User: The target is a nuclear transport factor 2 family protein from Streptomyces. Where does this 89-residue minibinder sit on it?

Target: MNATLRYRDFFHGVFTWISGLSDAGNHGTLDEIHRFWAADGRIITCGQVKAAGIEELREHFGIYPRQYEEVEIREPFHTYLEAGDEVVIEYDILIRGRRHEGAADEGDTGRREFRVIAIFSVTDGRISEMRQIPGVRAGDA

Starting binder: GYKVYSLFLDGNKLVINAYEEDEEEYYEYEYPLENLSEEASELLEEFMEKFGIESYEDLEELFPRQFFGDPLTEEQKELAAEILEAAER

Reply: The site spans the target's helix around R66 and Q67, a charged stretch from R98 to R112, and a hydrophobic patch including I95, F114 and P134. Every structure and outcome here reflects a computed picture of the interface rather than a laboratory measurement.

User: What does E to D at binder position 28 do?

Reply: E28 pairs its backbone with target R98 and H100, rests against G97 and forms a salt bridge with R112. The mutation is predicted to be helpful, making this mutant the reference, the design that further mutations build on. D28 keeps those contacts, and binder E30 gains a bridge to target R99. The shorter acid may seat the strand better.

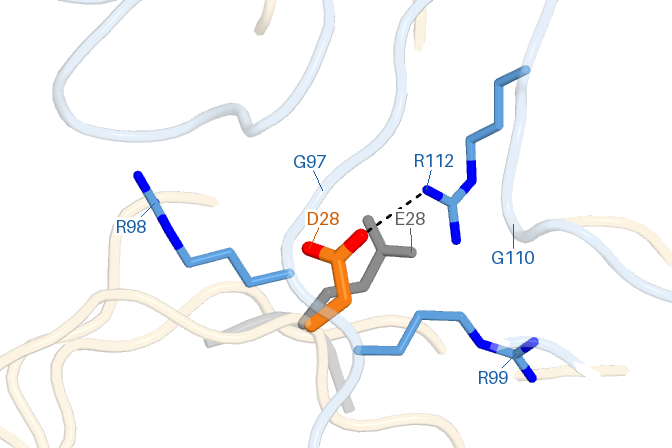
E to D at position 28 near target R98 and R112, with the old side chain gray, the new orange and target residues blue. The close-ups each come from a single predicted structure, whose polar contacts are dashed; a bond that most other predictions lack is treated as absent in the text.

User: What about Y to N at position 5, K to R at 13 and E to D at 23?

Reply: Y5 touches target I63 and Q67, K13 bridges to target D108 but lies near R99, and E23 has no lasting contact. A predicted gain makes this the reference. N5 hydrogen-bonds to target Q67 and Y68, R13 meets target T109, and D23 stays free. Added hydrogen bonding or reduced repulsion could explain it.

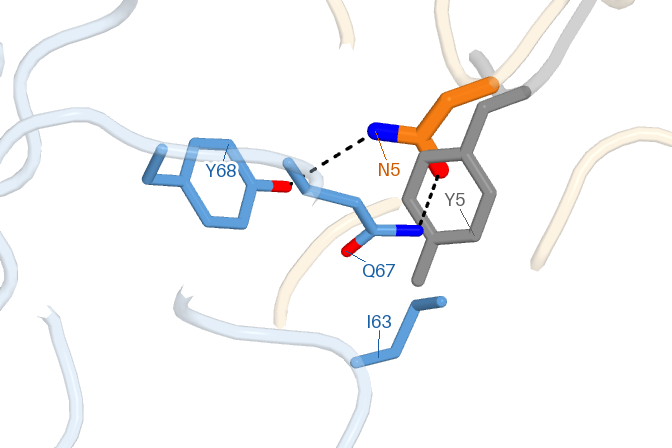
Y to N at position 5, with target I63, Q67 and Y68.

User: And E to K at position 30 with P to Y at 64?

Reply: E30 pairs with target R99, and P64 lies against target F114. The predicted loss is large. The binder cannot be placed reliably, so repulsion between the lysine and target R99 is only a guess.

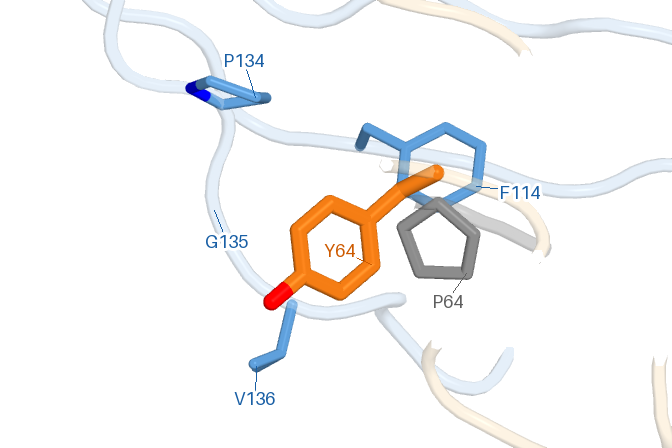
P to Y at position 64, with target F114 and P134.

User: Take E to K at position 20, E to P at 25 and P to Y at 64.

Reply: E20 has no regular partner, E25 bridges to target R98, and P64 touches target F114. This mutant is expected to be a weaker binder. Binder Y64 reaches target V136 and the R137 backbone, but P25 gives up the salt bridge, and hydrogen bonds to target Y68 and the Q67 backbone disappear. Those losses may outweigh the additions.

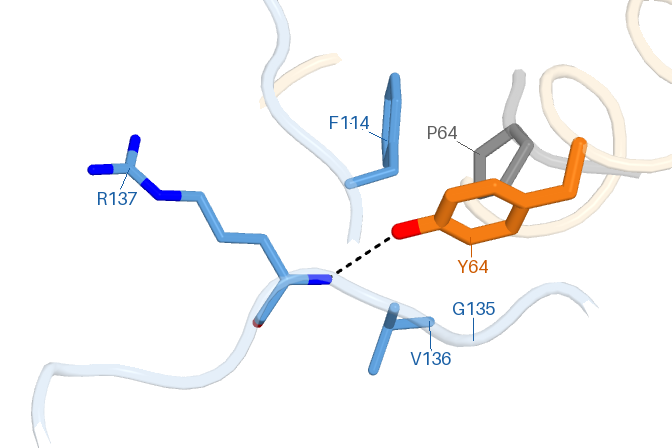
P to Y at position 64, with target F114, V136 and R137.

User: How about E to I at position 25 and Y to T at 29?

Reply: E25 pairs with target R98, and Y29 leans on target H100. The combination is predicted to be harmless, and the reference stays. I25 lies against target R66 and R98, while T29 only grazes target H100. Neither old side chain seems essential.

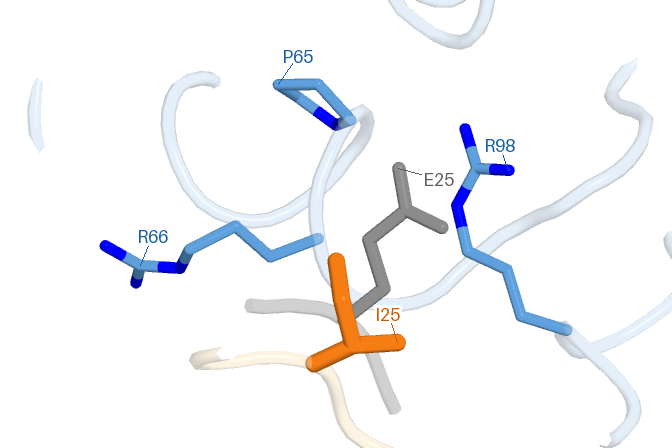
E to I at position 25, with target R66 and R98.

User: What of L to F at position 7 with P to Y at 64?

Reply: L7 makes no consistent target contact, while P64 meets target F114. This is predicted to be very harmful, with no trustworthy arrangement of the complex to explain why.

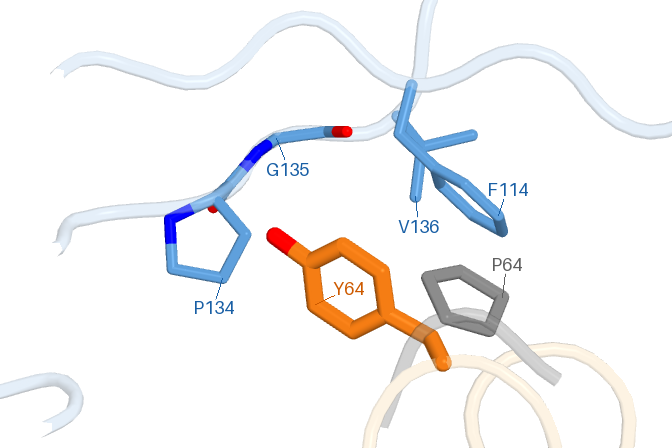
P to Y at position 64, with target F114 and V136.

User: And S to N at position 6, Y to I at 56 and P to Y at 64?

Reply: Only P64 has a steady partner, target F114. The result is a predicted loss. Binder Y64 adds target V136, but binder N5 and N17 lose contacts around target Q67 and Y68, which may be the cost.

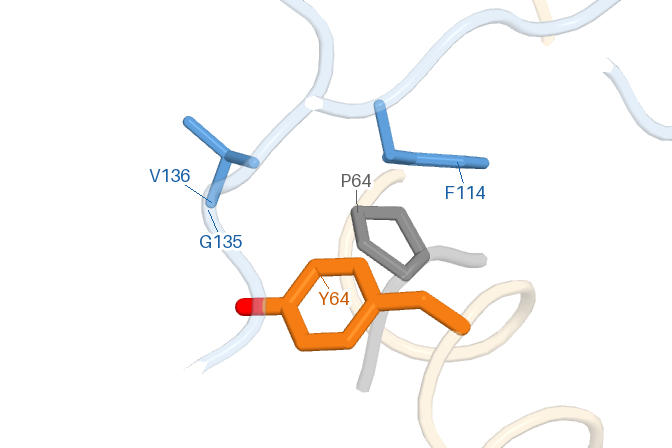
P to Y at position 64, with target F114, G135 and V136.

User: What happens with E to Q at position 25 and Y to S at 26?

Reply: E25 bridges to target R98, while Y26 lies over target R66 and Q67, bonding backbone to backbone with R66. This mutant is expected to be a stronger binder and becomes the reference. Q25 hydrogen-bonds to the target's P65 backbone, and S26 keeps its backbone bond while adding one to target R98. The less bulky loop may fit more closely.

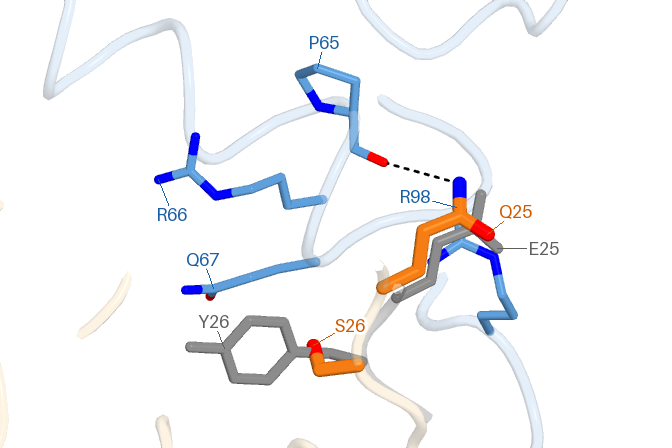
Y to S at position 26 and E to Q at 25, with target P65, R66 and R98.

User: Consider N to D at position 17 and S to D at 26.

Reply: N17 bonds to the target's Q67 backbone, and S26 to target R66 and R98. The pair is predicted to be harmful. D26 gains a salt bridge to target R66, but D28 loses its bridge to target R112. D17 hardly reaches target Q67, probably because aspartate cannot donate asparagine's hydrogen bond.

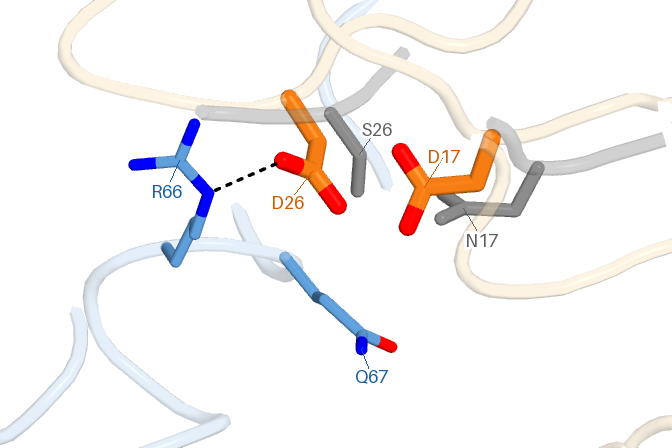
S to D at position 26 and N to D at 17, with target R66 and Q67.

User: What about S to Y at position 26, E to K at 30 and P to Y at 64?

Reply: S26 bonds to target R66 and R98, E30 pairs with target R99, and P64 touches target F114 and V136. A large predicted loss follows. K30 finds target D108, but the R99 bridge and the loop's bonds to target P65, R66 and R98 go, suggesting a poorly seated loop and strand.

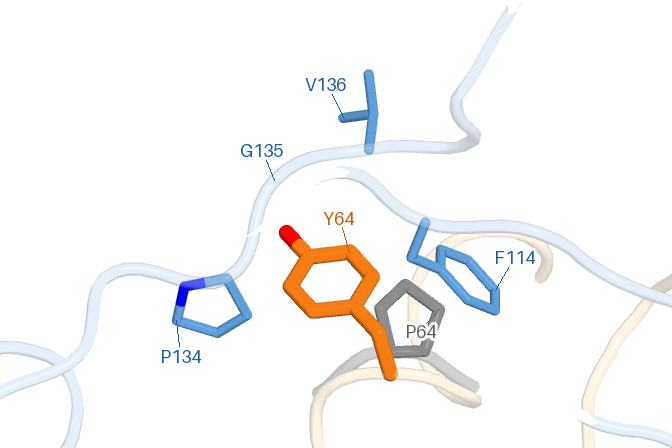
P to Y at position 64, with target F114, P134 and V136.

User: And reverting N to Y at position 5, S to Y at 26 and D to E at 28?

Reply: N5 touches target Q67, S26 holds target R66 and R98, and D28 engages target G97, R98, H100 and R112. This mutant is expected to be a much weaker binder. Many contacts survive, but Q25 loses target P65 and R66, and E28 leaves target G97. The larger side chains may shift the loop.

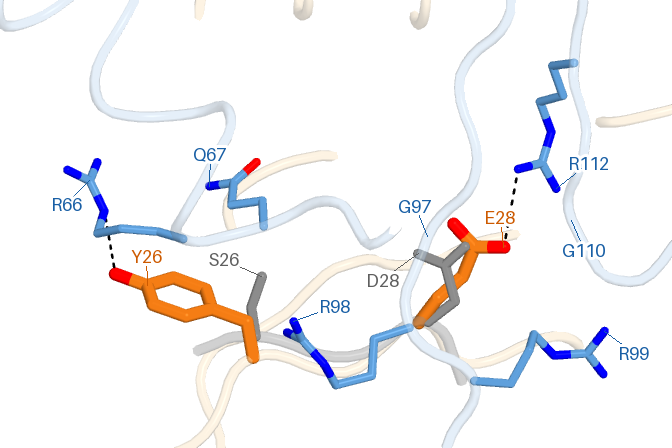
D to E at position 28 and S to Y at 26, with target R66, R98 and R112.

User: What does S to N at position 6 do alone?

Reply: S6 has no stable target contact. The mutation is predicted to be neutral and is not kept. N6 merely brushes target Q67 and Y68, probably too lightly to matter.

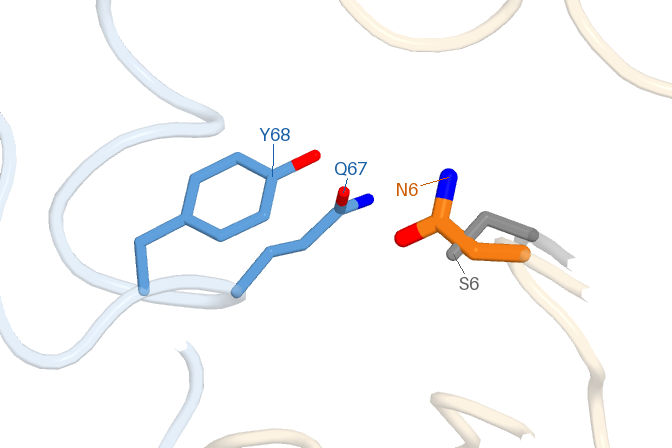
S to N at position 6, with target Q67 and Y68.

User: How about just S to Y at position 26 and E to K at 30?

Reply: S26 bonds to target R66 and R98, and E30 to target R99. Together they bring a predicted loss. Y26 lacks the serine's backbone bonds, and K30 pairs with target D108 but sits near positive R99. Either could hurt. The drop is larger when binder Y64 is included, so that tyrosine appears unfavorable in this setting.

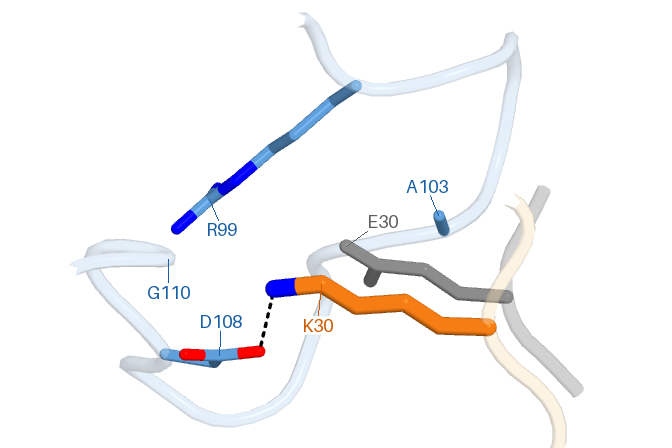
E to K at position 30, with target R99 and D108.

User: And D to Q at position 28?

Reply: D28 runs along target G97, R98 and H100 and bridges to R112. This single mutation is predicted to be very harmful. Q28 bonds to the target's G97 backbone but loses the R112 bridge and H100 pairing, while binder E30 loses its bridge to target R99. The negative charge likely anchors this strand.

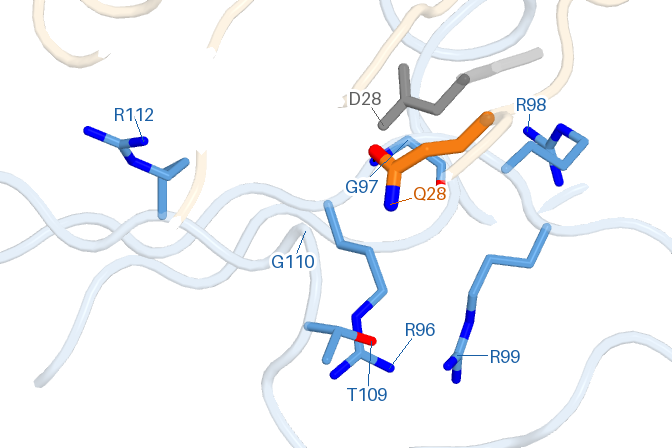
D to Q at position 28, with target G97, R98 and R112.

User: Take D to K at position 10, S to L at 26 and D to E at 70.

Reply: D10 pairs with target R112, S26 bonds to target R66 and R98, and D70 has no steady partner. The predicted loss is large, and no dependable placement emerges. Lysine might repel target R112, but its effect is not isolated.

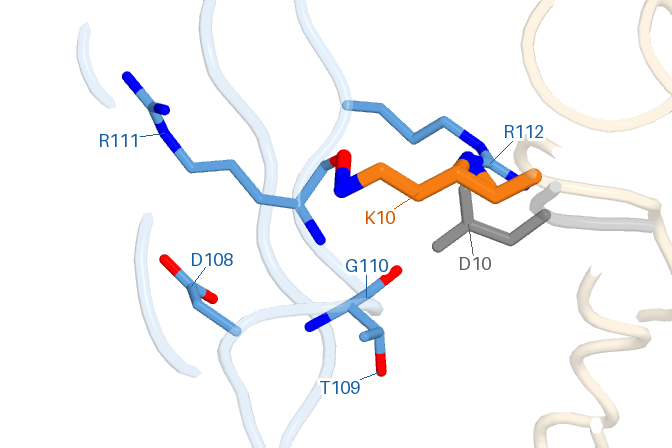
D to K at position 10, with target D108 and R112.

User: What about F to Y at position 47, P to Y at 64 and R to K at 65?

Reply: P64 touches target F114 and V136, while the others lack steady contacts. This mutant is expected to be a stronger binder and becomes the reference. Binder Y64 spreads across target F114, P134, G135 and V136 and hydrogen-bonds to the P134 backbone. That fit may help, but the other mutants carrying it fare poorly, so Y47 or K65 may matter despite staying off the interface.

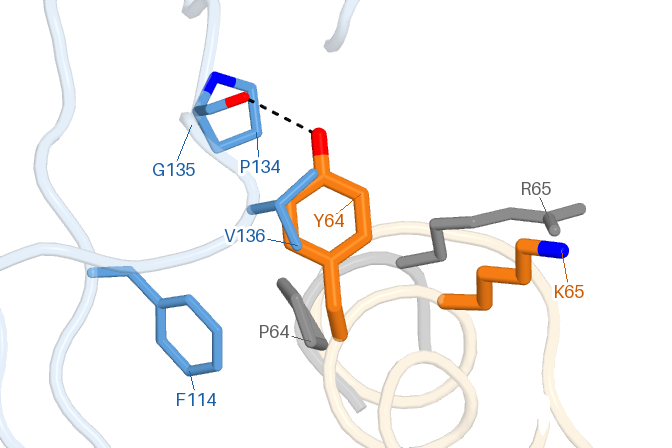
P to Y at position 64 and R to K at 65, with target F114, P134 and V136.

User: Which design is best overall?

Reply: That one, which is expected to be a much stronger binder than the start and has a confidently modelled interface. It carries N5, R13, D23, Q25, S26, D28, Y47, Y64 and K65.

Final binder: GYKVNSLFLDGNRLVINAYEEDDEQSYDYEYPLENLSEEASELLEEYMEKFGIESYEDLEELFYKQFFGDPLTEEQKELAAEILEAAER

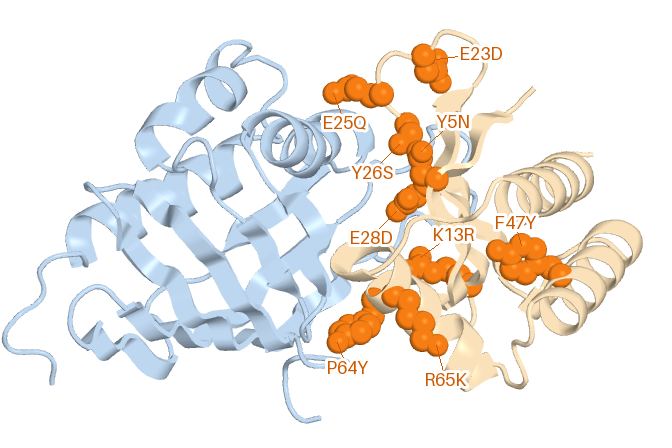
The final complex, with the target pale blue, the binder pale orange and changed side chains as orange spheres.

User: What does this target want from a binder?

Reply: The predictions favor a strand paired with the target's R98 to H100 backbone, with acids at binder positions 10, 28 and 30 facing target R112 and R99. Aspartate at 28 has the clearest support, since single mutations isolate it. Near the target's P65 to Q67, they favor neutral polar residues: binder N5, N17, Q25 and a small S26.

Binder aromatics F63, F67 and F68 cover the target's hydrophobic patch, though no mutation tests them, and tyrosine at binder position 64 can extend that cover in a suitable context. The predictions argue against glutamine at 28 and, from combined mutations only, against lysine at 10 or 30, acids at 17 and 26, and bulk at 26.